# How side chains fit a C-type lectin domain: a nanobody study

The target is a C-type lectin domain-containing protein from Eutheria, shown here as a single domain. The binder is a nanobody of 120 residues. Both chains are numbered sequentially, so binder positions don't follow an antibody scheme.

Target sequence: CPSEWLKYQEKCYWFSNELKSWSDSYGYCLERNSHLVIIQDQFEMAFIQKNLKQSNYVWIGLNFTSQKRTWNWVDGSPFASKIFFIKGPATENSCAAIKGNKIYSETCSSVFKWICQFLSK

Starting nanobody: EVQLAESGGGLVEPGGSLRLSCAASGRTFSEYLMGWGRQAPGKQRELVATINTIGIIYYVDSVKGRFTISRDNAKNTVYLQMNSLKPEDTAVYYCNARLLRGGLIGPPSWGQGTQVTVSS

This is the structural model for those sequences.
């Protein structure tokens, strides 16, 4: 992984120190050849939580897509609710943030820290 | 594996409009995150707008409310409708594509670019 990025298994993670809206966070990661974090299991969530120094909300790569009327990860895959639950309403302006081990629906224009991710070699 | 051809650039007065098109060739257009970047003289290329396979859209702040990105998967084409153009929008505009697969967003492929000039 590049310097300032953390490695977990075959993925690299970058934790922001700034606050941005979900959309701006998404764009920030894309400009750095990465994407907002996709969390696949509880072990990945635990790694992320261990490295967060704050108890505030943090944007992740999941939002409610009005076209499909479902929660989807930024790679286009649907959210699998068997492992995680999203607390809060599912509306057009809903984006996902984490706080603790839970995922919350938040208004996408809210400003939070975010996490970028890409697959390491 | 994807080839990109931009069109629709030109000279336009401030306040005017242009519509850029990007034709993509290759098999799996529907699996690509499509977008537009631009590069003004003496500046680095910046991301302008993106649209993914399920309609998630990003715009850089300087174009929000003025530019609209859309895609037509049947025609393998992405569009950028540019309204209320300003001299600051003068740049070479590049189409880009990034493969989305299995929780991975791949490296960008860029087209050759089309010039947009906003001048009175």
């Amino acid at each position: 992984c590049p310097s300032e990025w953390l490695k977990y298994q075959e993925k690299c993670y970058w934790f922001s120190n700034e606050l941005k809206s979900w959309s701006d966070s998404y764009g920030y990661c894309l400009e750095r050849n990465s994407h907002l974090v996709i969390i696949q299991d509880q072990f990945e969530m635990a790694f992320i939580q261990k490295n967060l120094k704050q108890s505030n909300y943090v944007w992740i790569g999941l939002n409610f897509t009005s076209q499909k009327r479902t929660w989807n990860w930024v790679d286009g895959s649907p959210f699998a609710s068997k492992i995680f639950f999203i607390k809060g309403p599912a509306t057009e302006n809903s984006c996902a943030a984490i706080k603790g081990n839970k995922i919350y629906s938040e208004t996408c224009s809210s400003v939070f820290k975010w996490i970028c991710q890409f697959l390491s070699k | 594996e994807v080839q990109l051809a931009e069109s629709g650039g030109g000279l336009v007065e401030p306040g005017g409009s242009l519509r850029l098109s990007c034709a993509a060739s290759g098999r799996t257009f529907s699996e690509y995150l499509m977008g537009w970047g631009r590069q003004a003289p003496g500046k680095q290329r910046e991301l302008v707008a993106t649209i993914n396979t399920i309609g998630i859209i990003y715009y850089v702040d300087s174009v929000k409310g003025r530019f609209t990105i859309s895609r037509d998967n049947a025609k393998n084409t992405v569009y950028l409708q540019m309204n209320s153009l300003k001299p600051e929008d003068t740049a070479v505009y590049y189409c880009n594509a990034r493969l989305l697969r299995g929780g991975l967003i791949g490296p960008p492929s860029w087209g050759q670019g089309t010039q947009v000039t906003v001048s009175s």

The structures and the outcomes below are computed, and no experiment stands behind them.

In the starting model, the nanobody's second loop (CDR2) lies along target Trp22, Tyr26, Gly27 and Leu30, and reaches target Asn63, Thr65 and Asn72. Ile56 sits in the middle of this patch. Leu33 in CDR1 adds contact with target Leu30, and Lys64 in the framework forms a salt bridge with target Asp24. The third loop (CDR3) covers target His35, Asp75 and Leu119. This design is the first parent; a variant replaces it only if the calculation favors the variant.

## Ile54 to Leu, Tyr58 to Arg

Problem: In CDR2, Ile54 touches target Thr65, Lys68, Asn72 and Gly76, while Tyr58 lies against target Tyr26 and Gly27. Can Leu and Arg replace them?

Solution: The pair is predicted to be very harmful, so the parent stays. Leu54 keeps only target Asn72. Arg58 hydrogen-bonds to the backbone of target Ser23 but leaves target Tyr26, and losing that aromatic contact may cost more than the new bond returns.

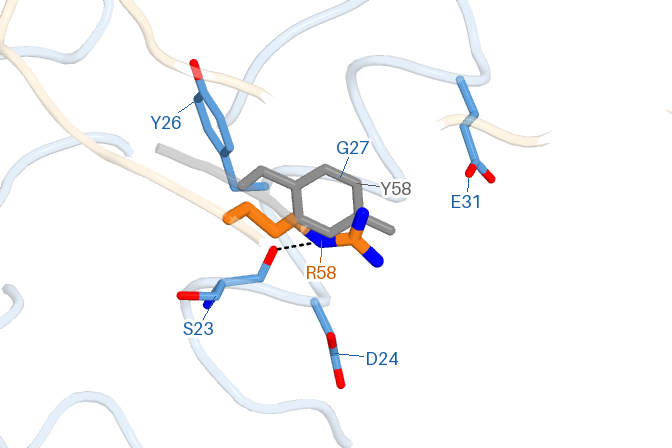
Tyr58 to Arg, with the old side chain in gray, the new one in orange, and target Ser23, Asp24, Tyr26, Gly27 and Glu31 in blue. Dashes in these pictures mark polar contacts in a single prediction; a bond that most other predictions lack is treated as absent in the text.

## Tyr58 to His, Leu104 to Tyr

Problem: Tyr58 again starts against target Tyr26 and Gly27, and Leu104 in CDR3 rests on target Leu119. Would a smaller ring at 58 and a larger one at 104 serve?

Solution: This variant is expected to be a weaker binder, and the parent is kept. His58 holds its neighbors and gains hydrogen bonds to target Ser23, but Tyr104 hardly meets target Leu119. The loss of greasy contact there is one plausible reason.

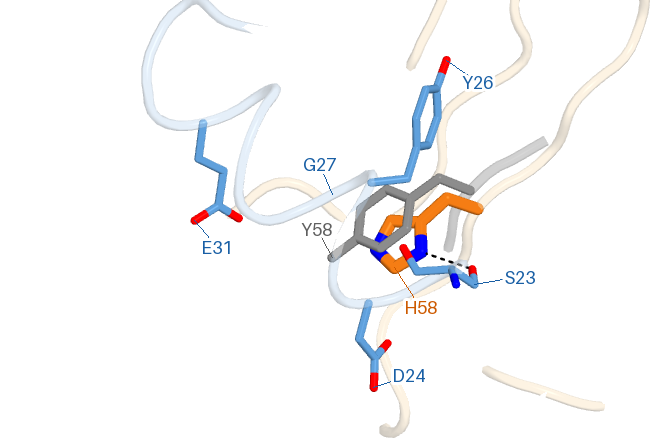
Tyr58 to His beside target Ser23, Asp24, Tyr26, Gly27 and Glu31.

## Thr50 to Met, Ile56 to Gln

Problem: Thr50 touches target Leu30, and the central Ile56 meets target Trp22, Tyr26, Asn63, Thr65 and Val74. Does the center accept a long polar side chain?

Solution: The calculation strongly disfavors the pair, which is dropped. Met50 still reaches target Leu30. Gln56 hydrogen-bonds to target Asn63 and to the backbone of target Asn72, yet it loses target Trp22 and Tyr26, probably a poor trade beside two aromatic rings.

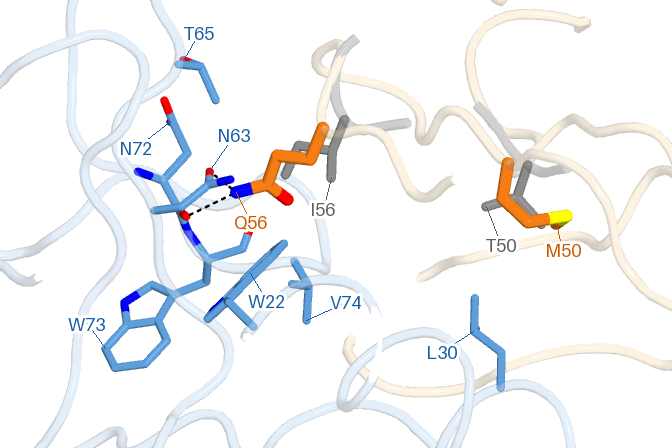
Thr50 to Met and Ile56 to Gln near target Trp22, Leu30, Asn63, Thr65, Asn72, Trp73 and Val74.

## Ile56 to Ser, Arg98 to His, Pro108 to Ser

Problem: Ile56 has the same central contacts. In CDR3, Arg98 hydrogen-bonds to the backbone of target Leu30 and touches target Asn33, which Pro108 only grazes. What if all three change?

Solution: The variant is predicted to bind much more weakly, and the parent stands. The model doesn't place it reliably, so its contacts can't be read. Ser56 is much smaller than Ile, which may leave the center underfilled.

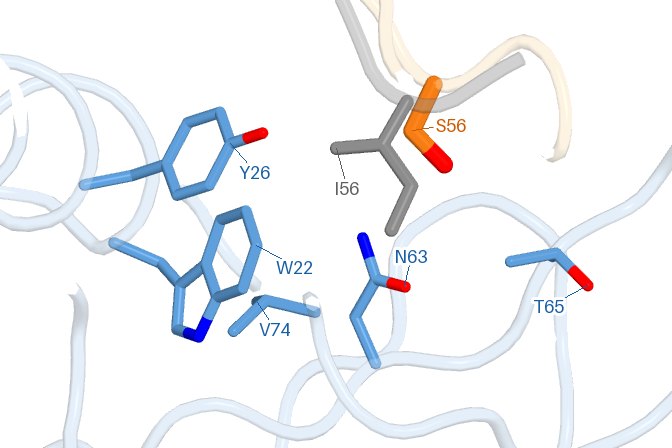
Ile56 to Ser, with the variant laid onto the parent's pose, near target Trp22, Tyr26, Asn63, Thr65 and Val74.

## Ile54 to Pro, Leu100 to Val

Problem: Ile54 spans target Thr65, Lys68, Asn72 and Gly76, and Leu100 in CDR3 touches target Asp75. Can both be trimmed while staying nonpolar?

Solution: The pair is disfavored by the calculation and isn't carried forward. Pro54 keeps target Asn72 and Gly76, and Val100 keeps target Asp75, but Thr50 loses target Leu30. The smaller side chains probably cover less of the target.

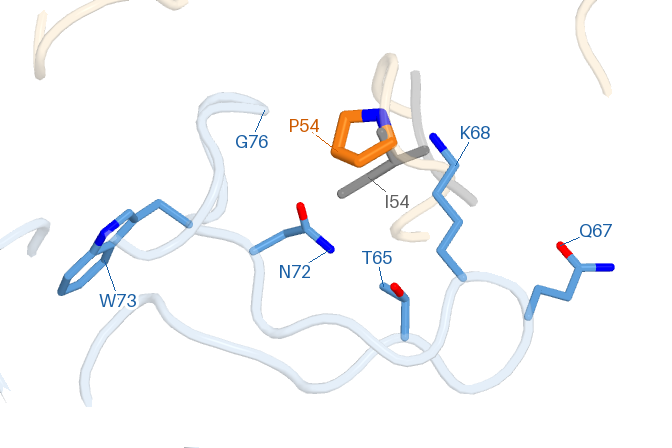
Ile54 to Pro near target Thr65, Gln67, Lys68, Asn72, Trp73 and Gly76.

## Ile54 to Ser, Leu100 to Phe

Problem: The same two residues start from the same contacts. What happens when 54 becomes small and polar and 100 becomes aromatic?

Solution: This variant is expected to be a stronger binder and becomes the new parent. Ser54 retains only target Asn72, while Phe100 spreads over target His35, Val74 and Asp75. The larger ring's added contact is a likely reason, though the two substitutions aren't separated.

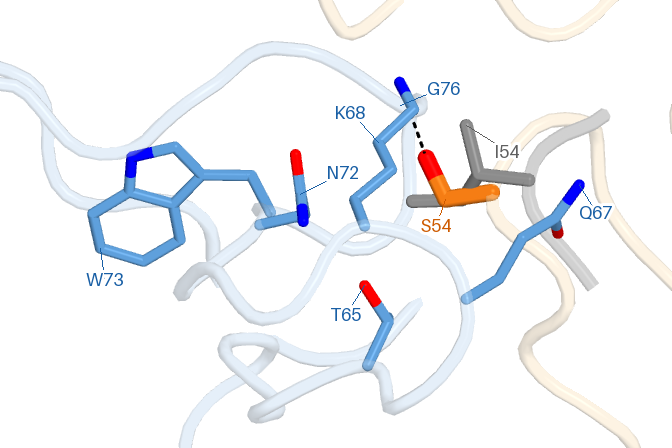
Ile54 to Ser near target Thr65, Gln67, Lys68, Asn72, Trp73 and Gly76.

## Phe100 to Ser, Ile105 to Thr

Problem: Phe100 now covers target His35, Val74 and Asp75, and Ile105, also in CDR3, lies against target Ser34 and His35. Does this side of the loop need its bulk?

Solution: Shrinking both is predicted to be harmful, so Phe100 and Ile105 remain. Ser100 only grazes target Asp75, and Thr105 shifts to target Leu119. Lost nonpolar bulk would account for this, and the Lys64 salt bridge to target Asp24 disappears too.

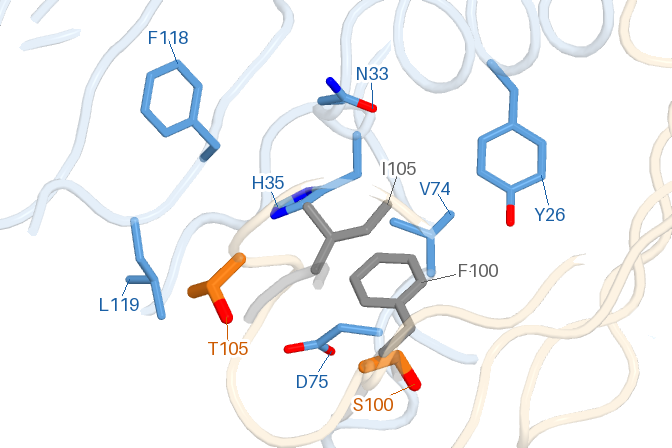
Phe100 to Ser and Ile105 to Thr near target Tyr26, Asn33, His35, Val74, Asp75, Phe118 and Leu119.

## Gly103 to Asn, Leu104 to Arg

Problem: In CDR3, Gly103 makes backbone hydrogen bonds to target His35 and Asp75, and Leu104 touches target Leu119. Can polar side chains add something here?

Solution: The calculation favors this pair, and it is carried forward. Asn103 hydrogen-bonds to target Gln40 and Gln117 and touches target Ile38, while Arg104 stays on target Leu119. A polar side chain among polar neighbors plausibly helps, but credit can't be divided.

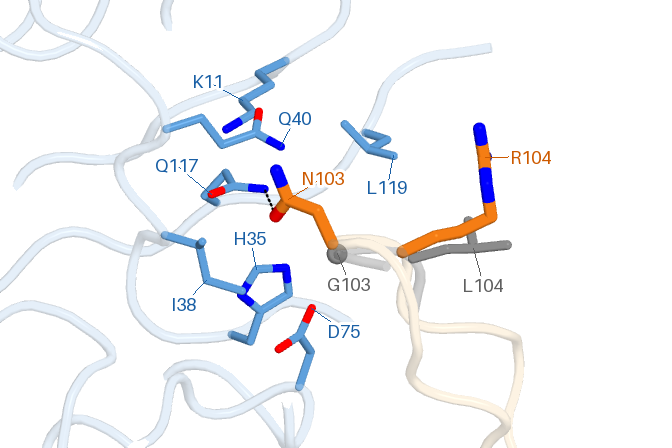
Gly103 to Asn and Leu104 to Arg near target Lys11, His35, Ile38, Gln40, Asp75, Gln117 and Leu119.

## Thr53 to Val, Tyr58 to Gln, Arg104 to Val

Problem: Thr53 in CDR2 only grazes target Lys68, Asp75 and Gly76. Tyr58 covers target Tyr26 and Gly27, and Arg104 lies on target Leu119. Are these three replaceable?

Solution: Together they are predicted to be very harmful, and the parent is unchanged. Gln58 reaches target Trp22, Tyr26 and Asn63 but leaves target Gly27, and Val104 scarcely meets target Leu119. The shorter side chain at 104 may simply reach less.

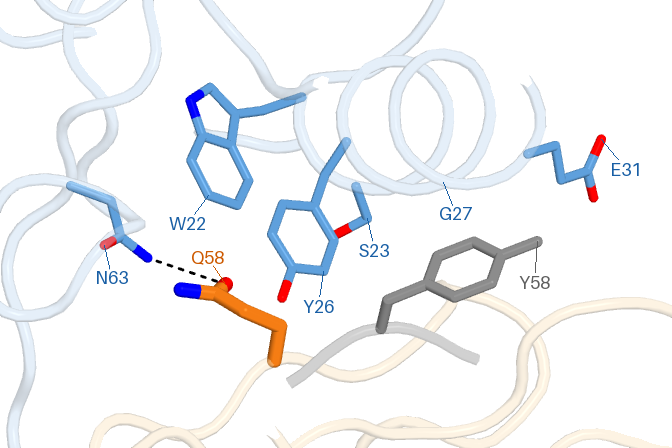
Tyr58 to Gln near target Trp22, Ser23, Tyr26, Gly27, Glu31 and Asn63.

## Ile105 to Gly, Gly106 to Gln

Problem: Ile105 lies against target Ser34 and His35, while neighboring Gly106 has no steady contact. Can the bulk move one position along?

Solution: The variant is predicted to bind more weakly, and Ile105 and Gly106 are retained. Gly105 only brushes target Asn33 and Phe118, and Gln106 only brushes target Asn33. Without a side chain, position 105 probably can't cover the target as Ile does.

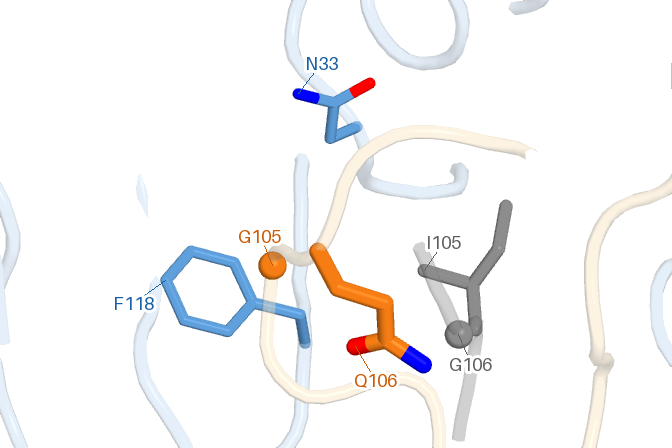
Ile105 to Gly and Gly106 to Gln, with the parent laid onto the new pose, near target Asn33 and Phe118.

## Ser54 to Thr, Ile56 to Thr, Arg98 to Met

Problem: Ser54 touches target Lys68 and Asn72, Ile56 still fills the center, and Arg98 hydrogen-bonds to target Asn33 and the backbone of target Leu30. Do two Thr and a Met suit these places?

Solution: Yes, by prediction: the trio is expected to bind more tightly and becomes the parent. Thr54 meets target Thr65, Asn72 and Gly76. Thr56 keeps target Trp22 and Tyr26 and hydrogen-bonds to target Asn63, perhaps because it is both compact and polar. Met98 has no steady contact, so its part is unclear.

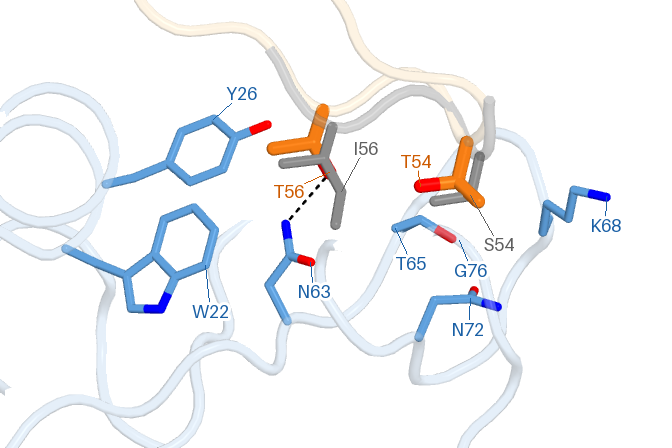
Ser54 to Thr and Ile56 to Thr near target Trp22, Tyr26, Asn63, Thr65, Lys68, Asn72 and Gly76.

## Leu33 to Val, Ile105 to Thr

Problem: Leu33 in CDR1 touches target Leu30, and Ile105 touches target Ser34 and His35. Is a slightly smaller residue enough at each?

Solution: The calculation strongly disfavors the pair, and it is set aside. Val33 loses target Leu30 and only grazes target Tyr26. Thr105 gains a hydrogen bond to the backbone of target Asn33 but gives up its earlier contacts, so reduced nonpolar cover is the likely cost.

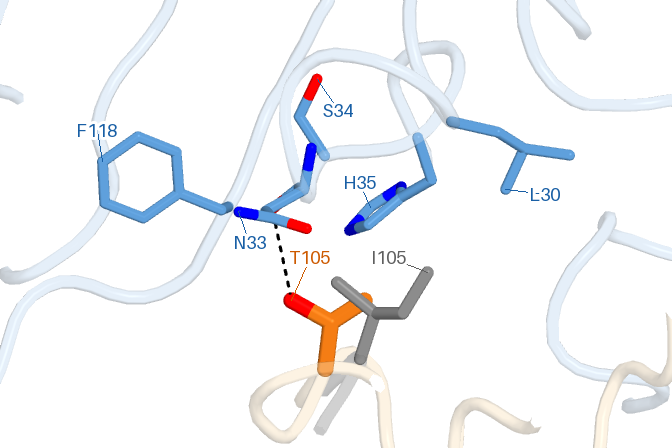
Ile105 to Thr near target Leu30, Asn33, Ser34, His35 and Phe118.

## Phe100 to Tyr, Gly102 to Asp, Arg104 to Tyr

Problem: Phe100 covers target His35, Val74 and Asp75, and Gly102 makes a backbone hydrogen bond to target Asp75. Arg104 touches target Leu119 and hydrogen-bonds to the backbone of target Lys121. How does this stretch take two Tyr and an Asp?

Solution: It is expected to be a far weaker binder, and the parent holds. Tyr100 loses target His35, and Tyr104 has no steady contact. Asp102 ends up near target Asp75, where two negative charges would likely repel.

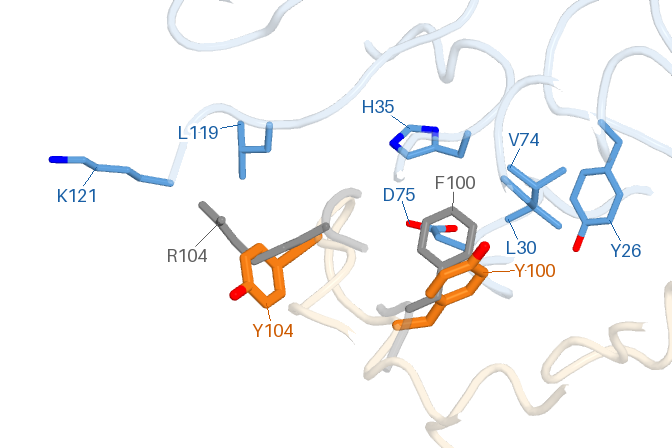
Phe100 to Tyr and Arg104 to Tyr near target Tyr26, Leu30, His35, Val74, Asp75, Leu119 and Lys121.

## Gly102 to Leu, Asn103 to Gly

Problem: Gly102 has its backbone bond to target Asp75. Asn103 makes backbone bonds to target His35 and Asp75, and its side chain also reaches target His35 and Ile38. Is that side chain essential?

Solution: The pair is predicted to be harmless, ranking about level with the parent, which is retained. Leu102 and Gly103 preserve all the backbone bonds, which may be why losing the Asn side chain costs so little here.

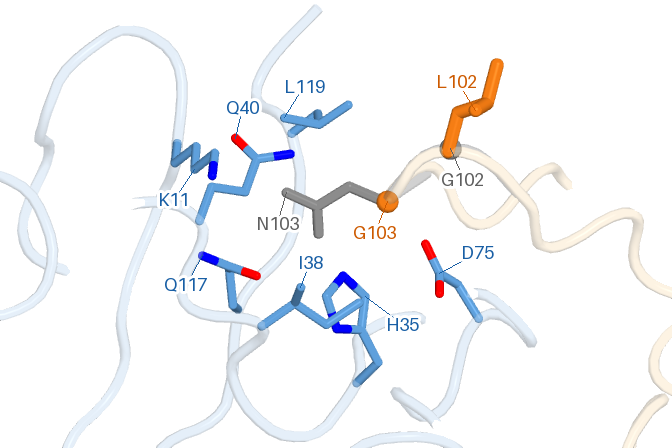
Gly102 to Leu and Asn103 to Gly near target Lys11, His35, Ile38, Gln40, Asp75, Gln117 and Leu119.

## Leu33 to Met, Tyr58 to Thr

Problem: Leu33 touches target Leu30, and Tyr58 covers target Tyr26 and Gly27. Can a flexible side chain and a small one stand in?

Solution: The two are predicted to be very harmful, and neither is adopted. The variant isn't placed with confidence, so no contacts can be compared. Thr58 lacks the aromatic ring of Tyr, which may matter beside target Tyr26.

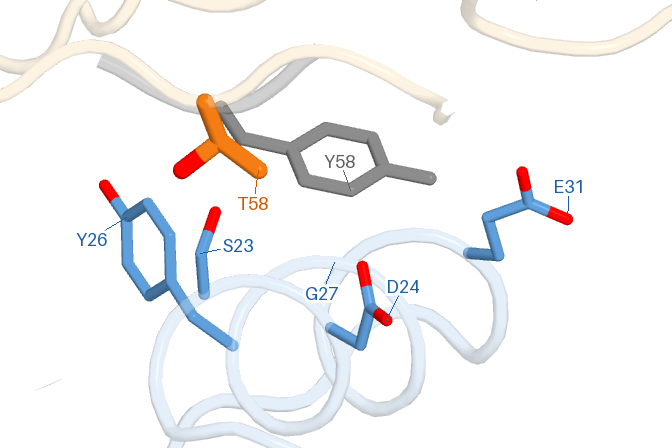
Tyr58 to Thr, with the variant laid onto the parent's pose, near target Ser23, Asp24, Tyr26, Gly27 and Glu31.

## Asn52 to Tyr, Thr54 to Glu, Tyr58 to Asn

Problem: In CDR2, Asn52 hydrogen-bonds to the backbone of target Val74, Thr54 touches target Thr65, Asn72 and Gly76, and Tyr58 covers target Tyr26 and Gly27. What if all three change character?

Solution: The calculation heavily disfavors the trio, leaving the parent in place. Again the modelled position is unreliable, and contacts can't explain the result. Tyr52 is much bulkier than Asn and may not fit the same space.

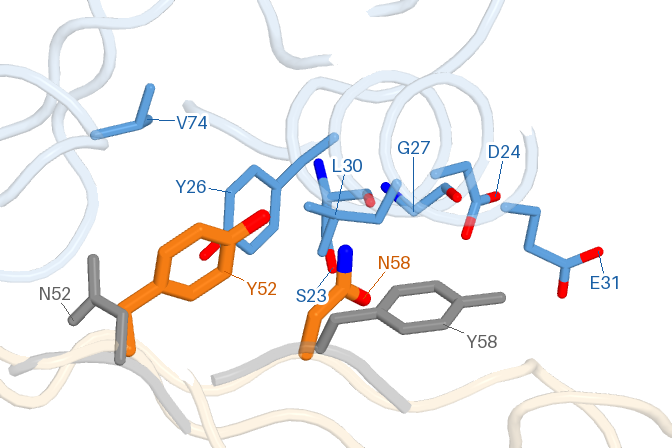
Asn52 to Tyr and Tyr58 to Asn, with the variant laid onto the parent's pose, near target Ser23, Asp24, Tyr26, Gly27, Leu30, Glu31 and Val74.

## Thr50 to Ser, Phe100 to Ile

Problem: Thr50 touches target Leu30, and Phe100 covers target His35, Val74 and Asp75. Does losing one methyl group and one ring matter?

Solution: The variant is predicted to bind far more weakly, so Thr50 and Phe100 stay. Ser50 only grazes target Tyr26 and Leu30, and Ile100 keeps target Asp75 alone. Less surface covered at both sites is a reasonable explanation.

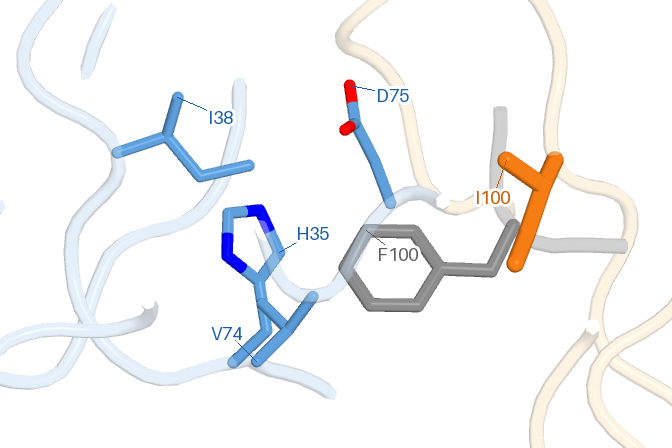
Phe100 to Ile near target His35, Ile38, Val74 and Asp75.

## The best design

The overall best is the parent formed by Ser54 to Thr, Ile56 to Thr and Arg98 to Met, which also carries Phe100, Asn103 and Arg104. It is expected to be a far stronger binder than the starting nanobody, and its modelled interface is confident.

Final nanobody: EVQLAESGGGLVEPGGSLRLSCAASGRTFSEYLMGWGRQAPGKQRELVATINTTGTIYYVDSVKGRFTISRDNAKNTVYLQMNSLKPEDTAVYYCNAMLFRGNRIGPPSWGQGTQVTVSS

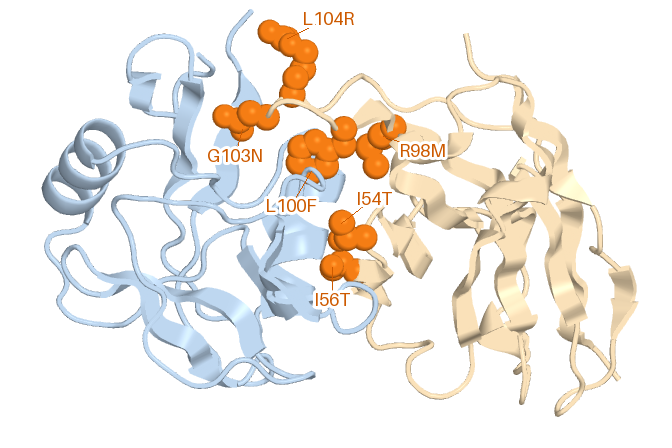
The whole final complex, with the target in pale blue, the binder in pale orange, and the side chains that differ from the start as orange spheres.

## What this target wants from a binder

The predictions favor a CDR2 that is compact and partly polar at its center. At 56, Thr keeps the contact with target Trp22 and Tyr26 while bonding to target Asn63; Gln and Ser both appear in much weaker variants. At 54, Ser and Thr appear in the favored variants, while Leu, Pro and Glu don't. Tyr58 is worth keeping against target Tyr26 and Gly27, since every replacement came in a weaker variant, though always with another substitution. Thr50, Asn52 and Leu33 look best left alone, with the same doubt.

In CDR3, position 100 wants Phe: Val, Ser, Tyr and Ile all came in disfavored variants, and none matched its reach over target His35, Val74 and Asp75. Ile105 should stay nonpolar and bulky, as Thr and Gly both fared worse in company. Arg104 suits the area around target Leu119 and Lys121 better than Tyr or Val appears to. Around 102 and 103, the backbone bonds to target His35 and Asp75 seem to matter more than the side chains, but a negative charge near target Asp75 is best avoided. Lys64, facing target Asp24, shows the charge that suits that corner. Because the substitutions were always tried together, each of these lessons is a lead to test, not a settled rule.